Scientist: The site on our target, a cytochrome c from a Gemmatimonadota bacterium, has a lone tyrosine near the end of a helix. What does a 65-residue minibinder need to sit beside it?

Target: MAPIQSVAQEQEEEVPPAIEYRQSVMSAIAANRALLNAVIDDEVPYRNHLLAHAVSLNRLAVLAADIFPAGSGGDASRAKDEIWEDVEEFKAGLTAFQDASSELLESVYTGDLTAIQDAVGSVGSTCGGCHRPFRKPAN

Starting binder: VPPFDFEAAENAMRFLRKNLRIVRRLQETFPPDDTANQALLAALRAQLEAELAAIEREYERERRR

In silico complex, binder last:
């Protein structure tokens, strides 16, 4: 019996490192939001982790402003060309995300899970506000 | 070489100053014996102070050109 040939080979251009890095930053943001929600929703008991997750998200919001240099679009990227065409609207979206991350960090001061939950929701709203106009659909 | 972006630098400084105020308040609020969170806050404060000082130096240098 002839063995099944190896995994299907698909020829793709190498993903540029800048695009791969940006995707990793976005994945880290999504992971931190998931960690915050899991604690806030009482899925896990680690309320003392809330500060660490809020800090991580706040620092990632700083990185998000840097990772869309001119020329970093193209077929390997999920970023739409509108990022570099509608620059002021894209910058406003990044500023909104950064501001929401600061409000989330401040909310940890209150110890009020409802206030923290509202702040996480605001961060999520800023993510959708950028992704709809500026991110290509998956495959 | 693209010109220095004063508006971006001003926005970054406002963000850093706001977050430094938040971090200082958190240091006062968290229990002193919560060693993990106090260490995190101290490290973050030091990083934000260094970032702010660096941007302030660059901003002032560019403004004088």
């Amino acid at each position: 019996m002839a063995p099944i040939q190896s995994v299907a080979q698909e020829q793709e251009e190498e993903v540029p490192p800048a695009i791969e890095y940006r995707q990793s930053v976005m994945s880290a943001i999504a992971a931190n939001r998931a960690l915050l929600n899991a604690v806030i929703d009482d899925e896990v008991p680690y309320r003392n982790h809330l500060l660490a997750h809020a800090v991580s998200l706040n620092r990632l919001a700083v990185l998000a402003a840097d990772i869309f240099p001119a020329g970093s679009g193209g077929d390997a990227s999920r970023a739409k060309d509108e990022i570099w065409e509608d620059v002021e609207e894209f910058k406003a979206g990044l500023t909104a995300f950064q501001d929401a991350s600061s409000e989330l960090l401040e909310s940890v001061y209150t110890g009020d899970l409802t206030a923290i939950q509202d702040a996480v929701g605001s961060v999520g709203s800023t993510c959708g506000g950028c992704h709809r106009p500026f991110r290509k659909p998956a495959n | 070489v693209p010109p220095f972006d004063f508006e971006a630098a001003e926005n970054a400084m406002r963000f850093l100053r706001k977050n430094l105020r938040i971090v200082r308040r958190l240091q006062e609020t968290f229990p002193p014996d919560d060693t993990a969170n106090q260490a995190l806050l101290a490290a973050l404060r030091a990083q934000l102070e260094a970032e702010l000082a660096a941007i302030e130096r660059e901003y002032e240098r560019e403004r004088r050109r």

Colleague: Every structure and outcome here is computed, with no laboratory measurement behind it. That tyrosine is the target's Tyr109. The binder's first helix runs past it and the target's Leu105 and Ser102, while the second lies along the target's Leu51, Val55 and Arg59. Each trial makes swaps in the best binder so far, the incumbent.

Scientist: What do Phe15 to Ser and Leu48 to Glu do to binding?

Colleague: They are predicted to impair it, and no reliable pose emerges. In the first helix, Phe15 rests on the target's Val62 and Gln98, a surface serine is probably too small to cover. Leu48 only grazes the target's Arg59, but either swap could contribute.

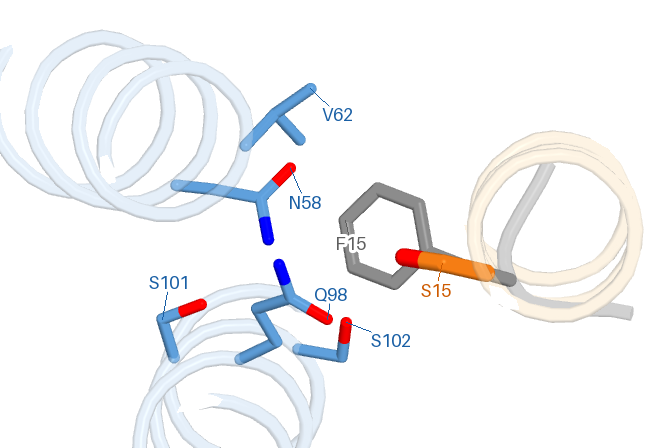
Phe15 to Ser near the target's Val62 and Gln98, with the old side chain gray, the new one orange and target residues blue. Throughout, dashed lines are the polar contacts of just the one model drawn; the text goes by what most predictions agree on, which may be fewer bonds.

Scientist: Would you expect Asn19 to His and Leu40 to Phe to loosen the hold?

Colleague: Yes, the modelled hold loosens, again without a dependable pose. Asn19 hydrogen-bonds to the target's Asn58 and Ser102, and Leu40, in the second helix, fits against its Leu51, Ala52 and Val55. Rigid rings may suit these spots poorly.

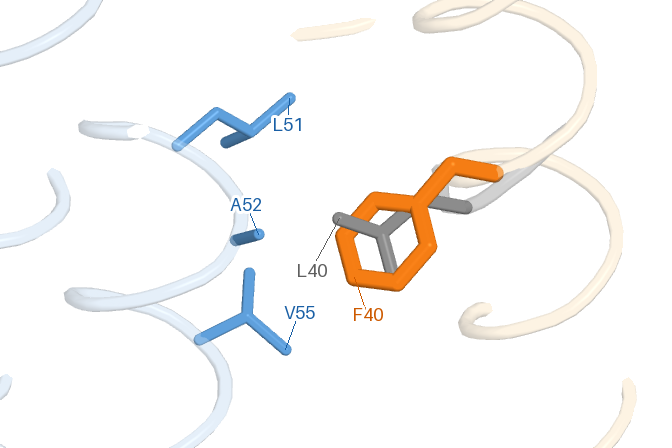
Leu40 to Phe beside the target's Leu51, Ala52 and Val55.

Scientist: Does the Leu44 to His variant bind less or more avidly than the incumbent?

Colleague: Far more avidly, by prediction, and it takes over. Histidine keeps leucine's contacts with the target's Val55 and Arg59, and also reaches its Asn58 with a hydrogen bond. Nearby, the binder's Gln47 gains a hydrogen bond to Arg59. A polar ring seems to suit this partly polar patch.

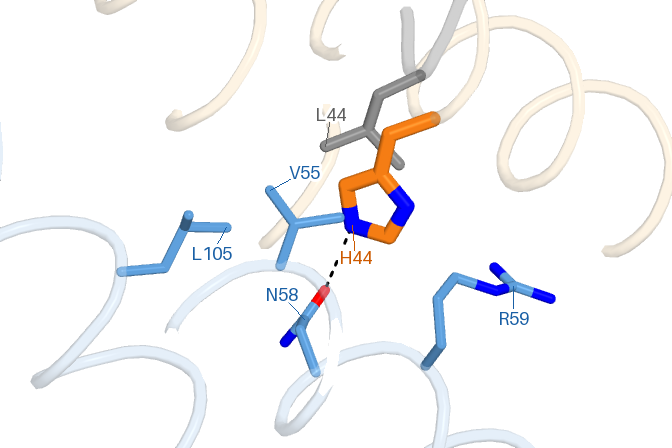
Leu44 to His among the target's Val55, Asn58 and Arg59.

Scientist: Explain the effect of Asn19 to Leu with Thr29 to Val.

Colleague: Predicted binding is impaired, so the incumbent stays. Leucine touches the target's Asn58 and Ser102 but cannot hydrogen-bond to them, while valine rests on its Tyr109 as threonine does. The binder's His44 loses packing against Asn58, and Gln47 its hydrogen bond, which may be the cost.

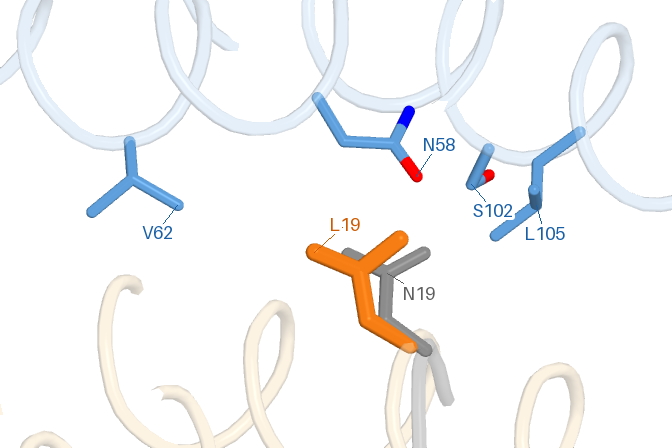
Asn19 to Leu near the target's Asn58 and Ser102.

Scientist: Would Leu40 to Tyr and Gln47 to Asp weaken the grip?

Colleague: Yes, the computed grip weakens. Tyrosine keeps only the target's Ala52, giving up Leu51 and Val55. Aspartate forms a salt bridge with the target's Arg59, but the binder's Glu51 loses its own and sits near the like-charged Asp66 of the target.

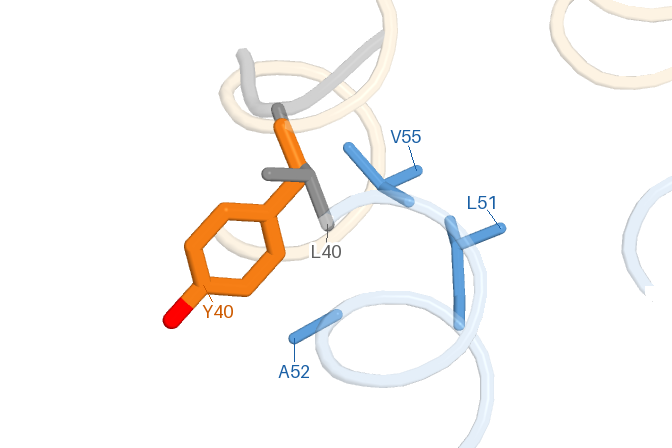
Leu40 to Tyr by the target's Leu51, Ala52 and Val55.

Scientist: Is binding less or more avid with Leu26 to Arg and Phe30 to Met?

Colleague: Far less avid in the prediction, with no trustworthy pose. Leu26 lies on the target's Leu105 and Tyr109, and Phe30, in the binder's loop, covers the target's Leu51 and Val108. Burying a charge in this greasy patch is probably costly, though losing the ring may matter too.

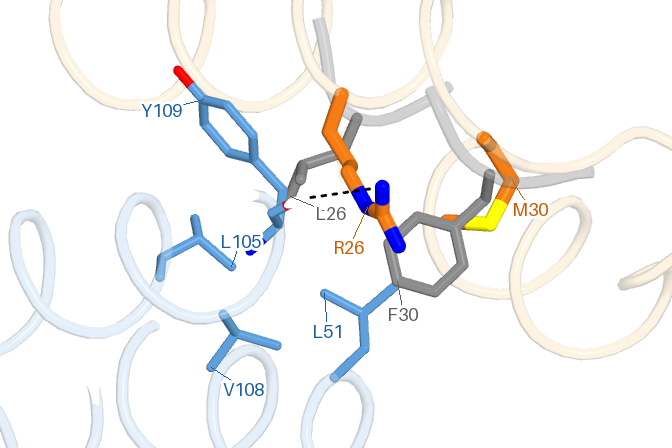
Leu26 to Arg and Phe30 to Met near the target's Leu51, Leu105, Val108 and Tyr109.

Scientist: What comes of Phe15 to His, Phe30 to Lys and Leu48 to Tyr?

Colleague: Predicted binding suffers greatly, and the pose is uncertain. Both phenylalanines cover nonpolar target surface, Phe15 at Ala61 and Val62, Phe30 at Leu51 and Val108, so polar replacements are plausible culprits. Leu48 makes only glancing contact beforehand.

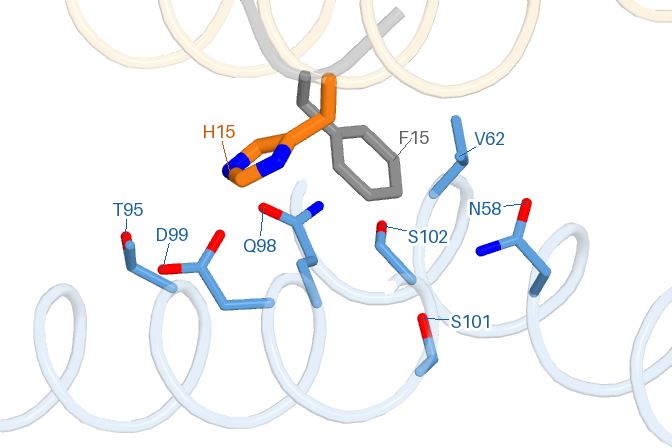
Phe15 to His near the target's Val62 and Gln98.

Scientist: Would you expect Ile22 to Val to loosen the hold?

Colleague: Yes, the predicted loosening is large. Isoleucine, in the first helix, spans the target's Ser102, Leu105 and Glu106. Valine, one carbon smaller, no longer reaches Ser102. As the only swap, it suggests a very close fit here.

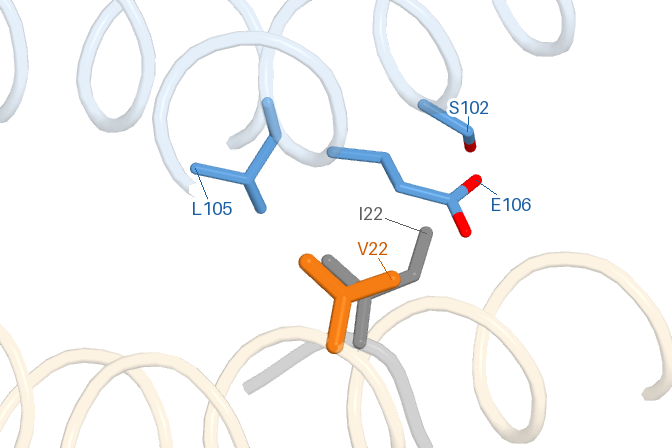
Ile22 to Val against the target's Ser102, Leu105 and Glu106.

Scientist: How avid is the variant with Lys18 to Asn, Asn19 to Lys and His44 to Phe?

Colleague: About equally avid, as modelled, so the incumbent stays. Asn18 mostly withdraws from the target's Ser102. Lys19 keeps asparagine's hydrogen bonds and adds others to the target's Ser101 and Gln98 backbone. Phe44 gives up the hydrogen bond to the target's Asn58 but reaches its Val62, which the binder's Phe15 leaves. Gains and losses may cancel.

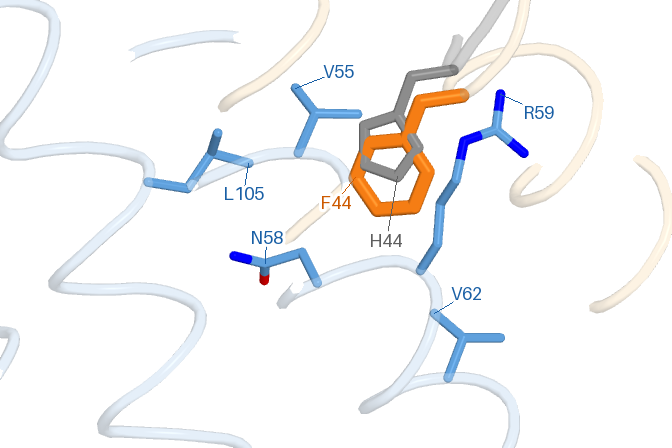
His44 to Phe among the target's Val55, Asn58, Arg59 and Val62.

Scientist: Explain what Leu26 to Thr does.

Colleague: It severely impairs predicted binding. Threonine still touches the target's Tyr109 but loses Leu105, and the binder's Thr29 comes off Tyr109 as well. Leucine's nonpolar reach appears to seat this end of the helix.

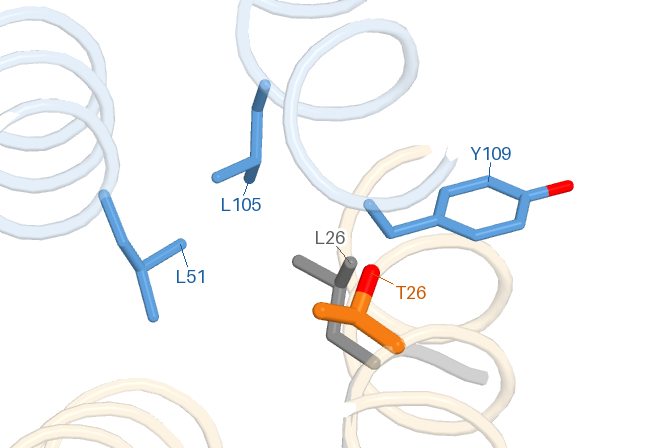
Leu26 to Thr near the target's Leu105 and Tyr109.

Scientist: Would Leu16 to Arg, Lys18 to Arg and Thr29 to Val loosen the hold?

Colleague: No, the computed hold tightens, and all three carry forward. Where lysine just rests on the target's Ser102, Arg18 adds salt bridges to its Asp99 and Glu103. Arg16 and Val29 keep their predecessors' contacts with the target's Val62 and Tyr109. The charge pairing is the likeliest explanation, though it isn't isolated.

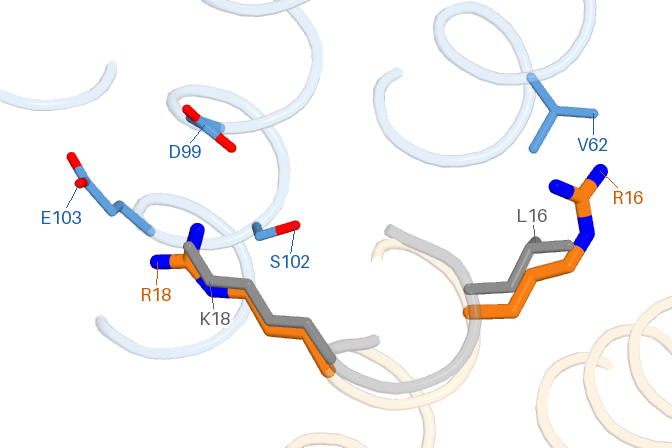
Lys18 to Arg and Leu16 to Arg near the target's Val62, Asp99, Ser102 and Glu103.

Scientist: Less or more avid with Ile22 to Leu, Leu40 to Met and Gln47 to His?

Colleague: Much less avid, by prediction. Met40 and His47 keep the old contacts, but Leu22 misses the target's Ser102, just as valine does, hinting that shape matters beyond size. The binder's Arg18 also trades the target's Asp99 for Glu106.

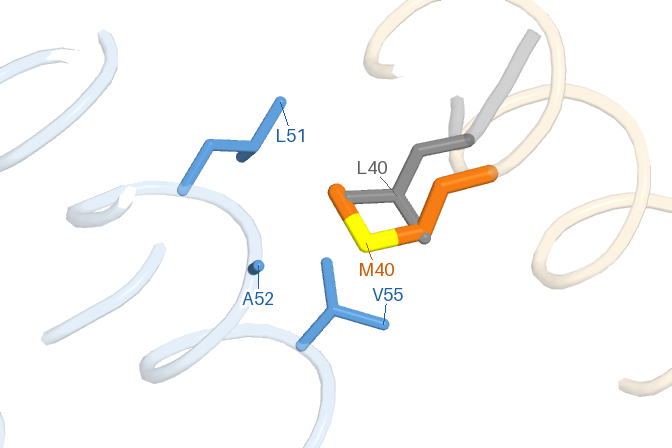
Leu40 to Met against the target's Leu51, Ala52 and Val55.

Scientist: What do Phe15 to Leu, Asn37 to His and His44 to Glu do?

Colleague: They leave predicted binding roughly unchanged, and none is kept. Leu15 holds the target's Gln98 but loses Val62. His37, in the second helix, stays on the target's Leu51 and adds a hydrogen bond to its Asn48 backbone. Glu44 exchanges the target's Asn58 for a salt bridge with Arg59, so histidine may not be the only workable choice.

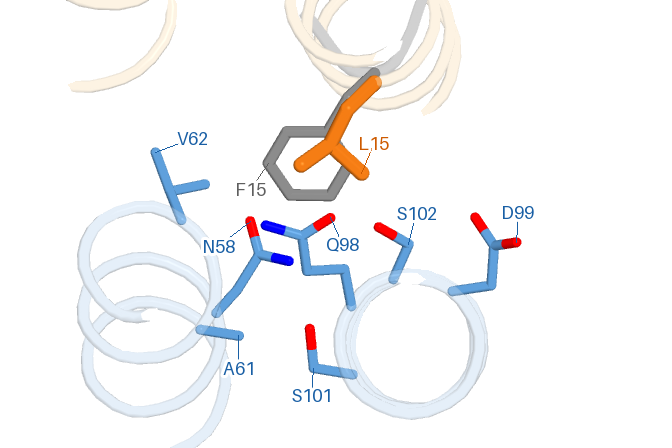
Phe15 to Leu near the target's Ala61, Val62 and Gln98.

Scientist: Would you expect Phe15 to His, Asn19 to Ala and Leu40 to Met to slacken the grip?

Colleague: Yes, the modelled grip slackens sharply. His15 loses the target's Val62, and Ala19 only brushes its Asn58 and Ser102, where asparagine hydrogen-bonds. Met40 keeps leucine's partners, so the thinner contact along the first helix looks the likelier cause.

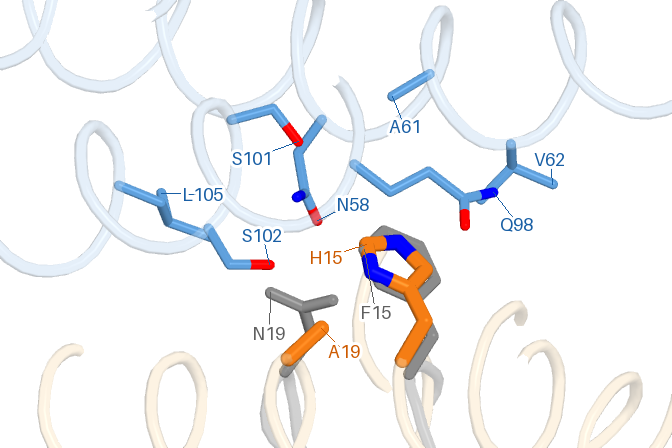
Phe15 to His and Asn19 to Ala near the target's Asn58, Val62, Gln98 and Ser102.

Scientist: Does Ala8 to Arg with Asn19 to Leu bind less or more avidly?

Colleague: More avidly in the prediction, making it the incumbent. Alanine has no lasting contact, whereas Arg8 reaches from early in the first helix to hydrogen-bond with the backbone of the target's Ala65 and Asp66. Leu19 replaces hydrogen bonds with packing on the target's Asn58 and Ser102. That same swap appears in an earlier losing pair, so Arg8 or the changed surroundings may make the difference.

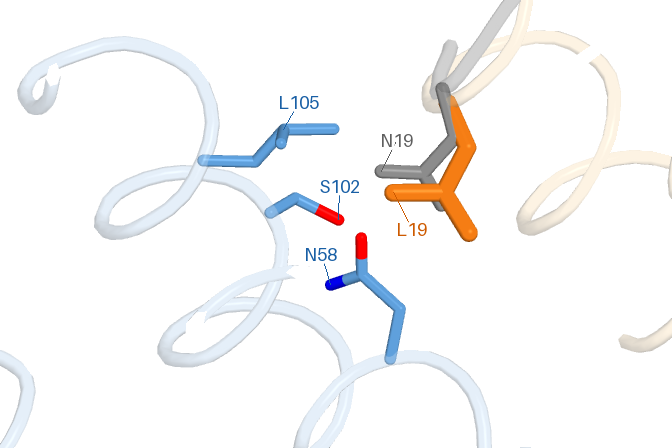
Asn19 to Leu beside the target's Asn58, Ser102 and Leu105.

Scientist: Explain the effect of Glu7 to Ile, Arg8 to Asn and Leu19 to Ala.

Colleague: They impair computed binding. Ile7 loses glutamate's faint contact with the target's Lys91, Asn8 no longer reaches the target's backbone, and Ala19 scarcely meets its Asn58 and Ser102. Shorter side chains at 8 and 19 probably leave gaps.

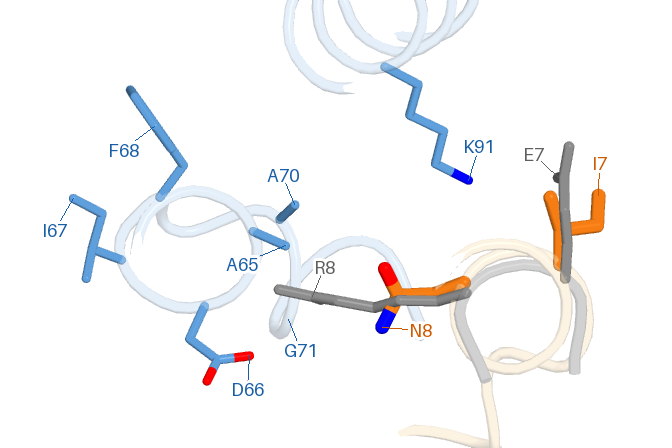
Arg8 to Asn and Glu7 to Ile near the target's Ala65, Asp66 and Lys91.

Scientist: Would Phe15 to Gln and Val29 to Arg loosen the hold?

Colleague: Yes, greatly, as predicted. Gln15 keeps the target's Gln98 but leaves Ala61 and Val62. Arg29 still touches the target's Tyr109, without the hydrogen bond that valine's backbone makes. The binder's Leu19 and His44 both lose the target's Asn58, suggesting a wider disturbance.

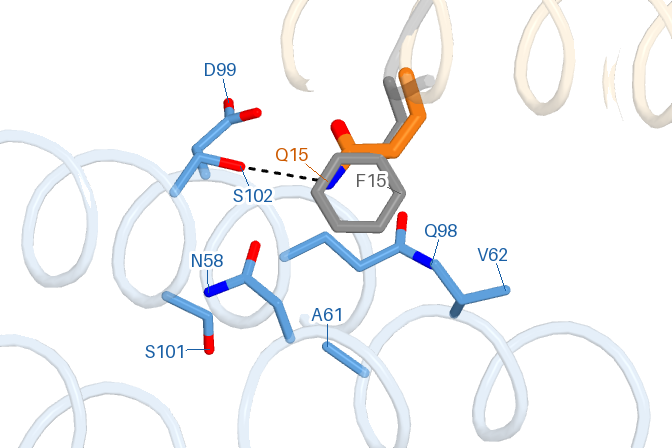
Phe15 to Gln near the target's Ala61, Val62 and Gln98.

Scientist: Which design is best overall?

Colleague: The one carrying Ala8 to Arg, Leu16 to Arg, Lys18 to Arg, Asn19 to Leu, Thr29 to Val and Leu44 to His. It is predicted to bind far better than the start, with a confidently modelled interface.

Final binder: VPPFDFERAENAMRFRRRLLRIVRRLQEVFPPDDTANQALLAAHRAQLEAELAAIEREYERERRR

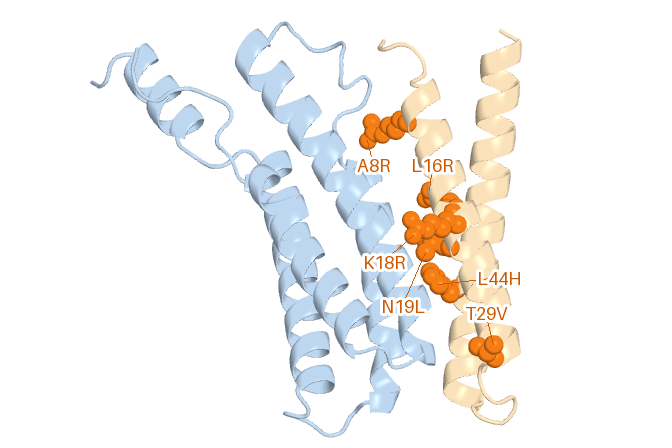
The whole final complex, with the target pale blue, the binder pale orange and side chains that differ from the start as orange spheres.

Scientist: So what does this target want from a binder?

Colleague: The predictions favor a closely fitted nonpolar core. The clearest evidence, from single swaps, supports Ile22 and Leu26 over the target's Leu105, and His44 reaching its Asn58. Combined swaps suggest keeping Phe30 and Leu40 by the target's Leu51, and a large nonpolar side chain at 15, preferably phenylalanine, toward its Val62 and Gln98. Position 19 can use hydrogen bonds or packing. Around the core, they favor Arg18 facing the target's Asp99 and Glu103, and Arg8 reaching its backbone. They disfavor shrinking 22 or 26, polar side chains at 15, lysine at 30, aromatic rings at 40 and alanine at 19, though only the losses at 22 and 26 are isolated.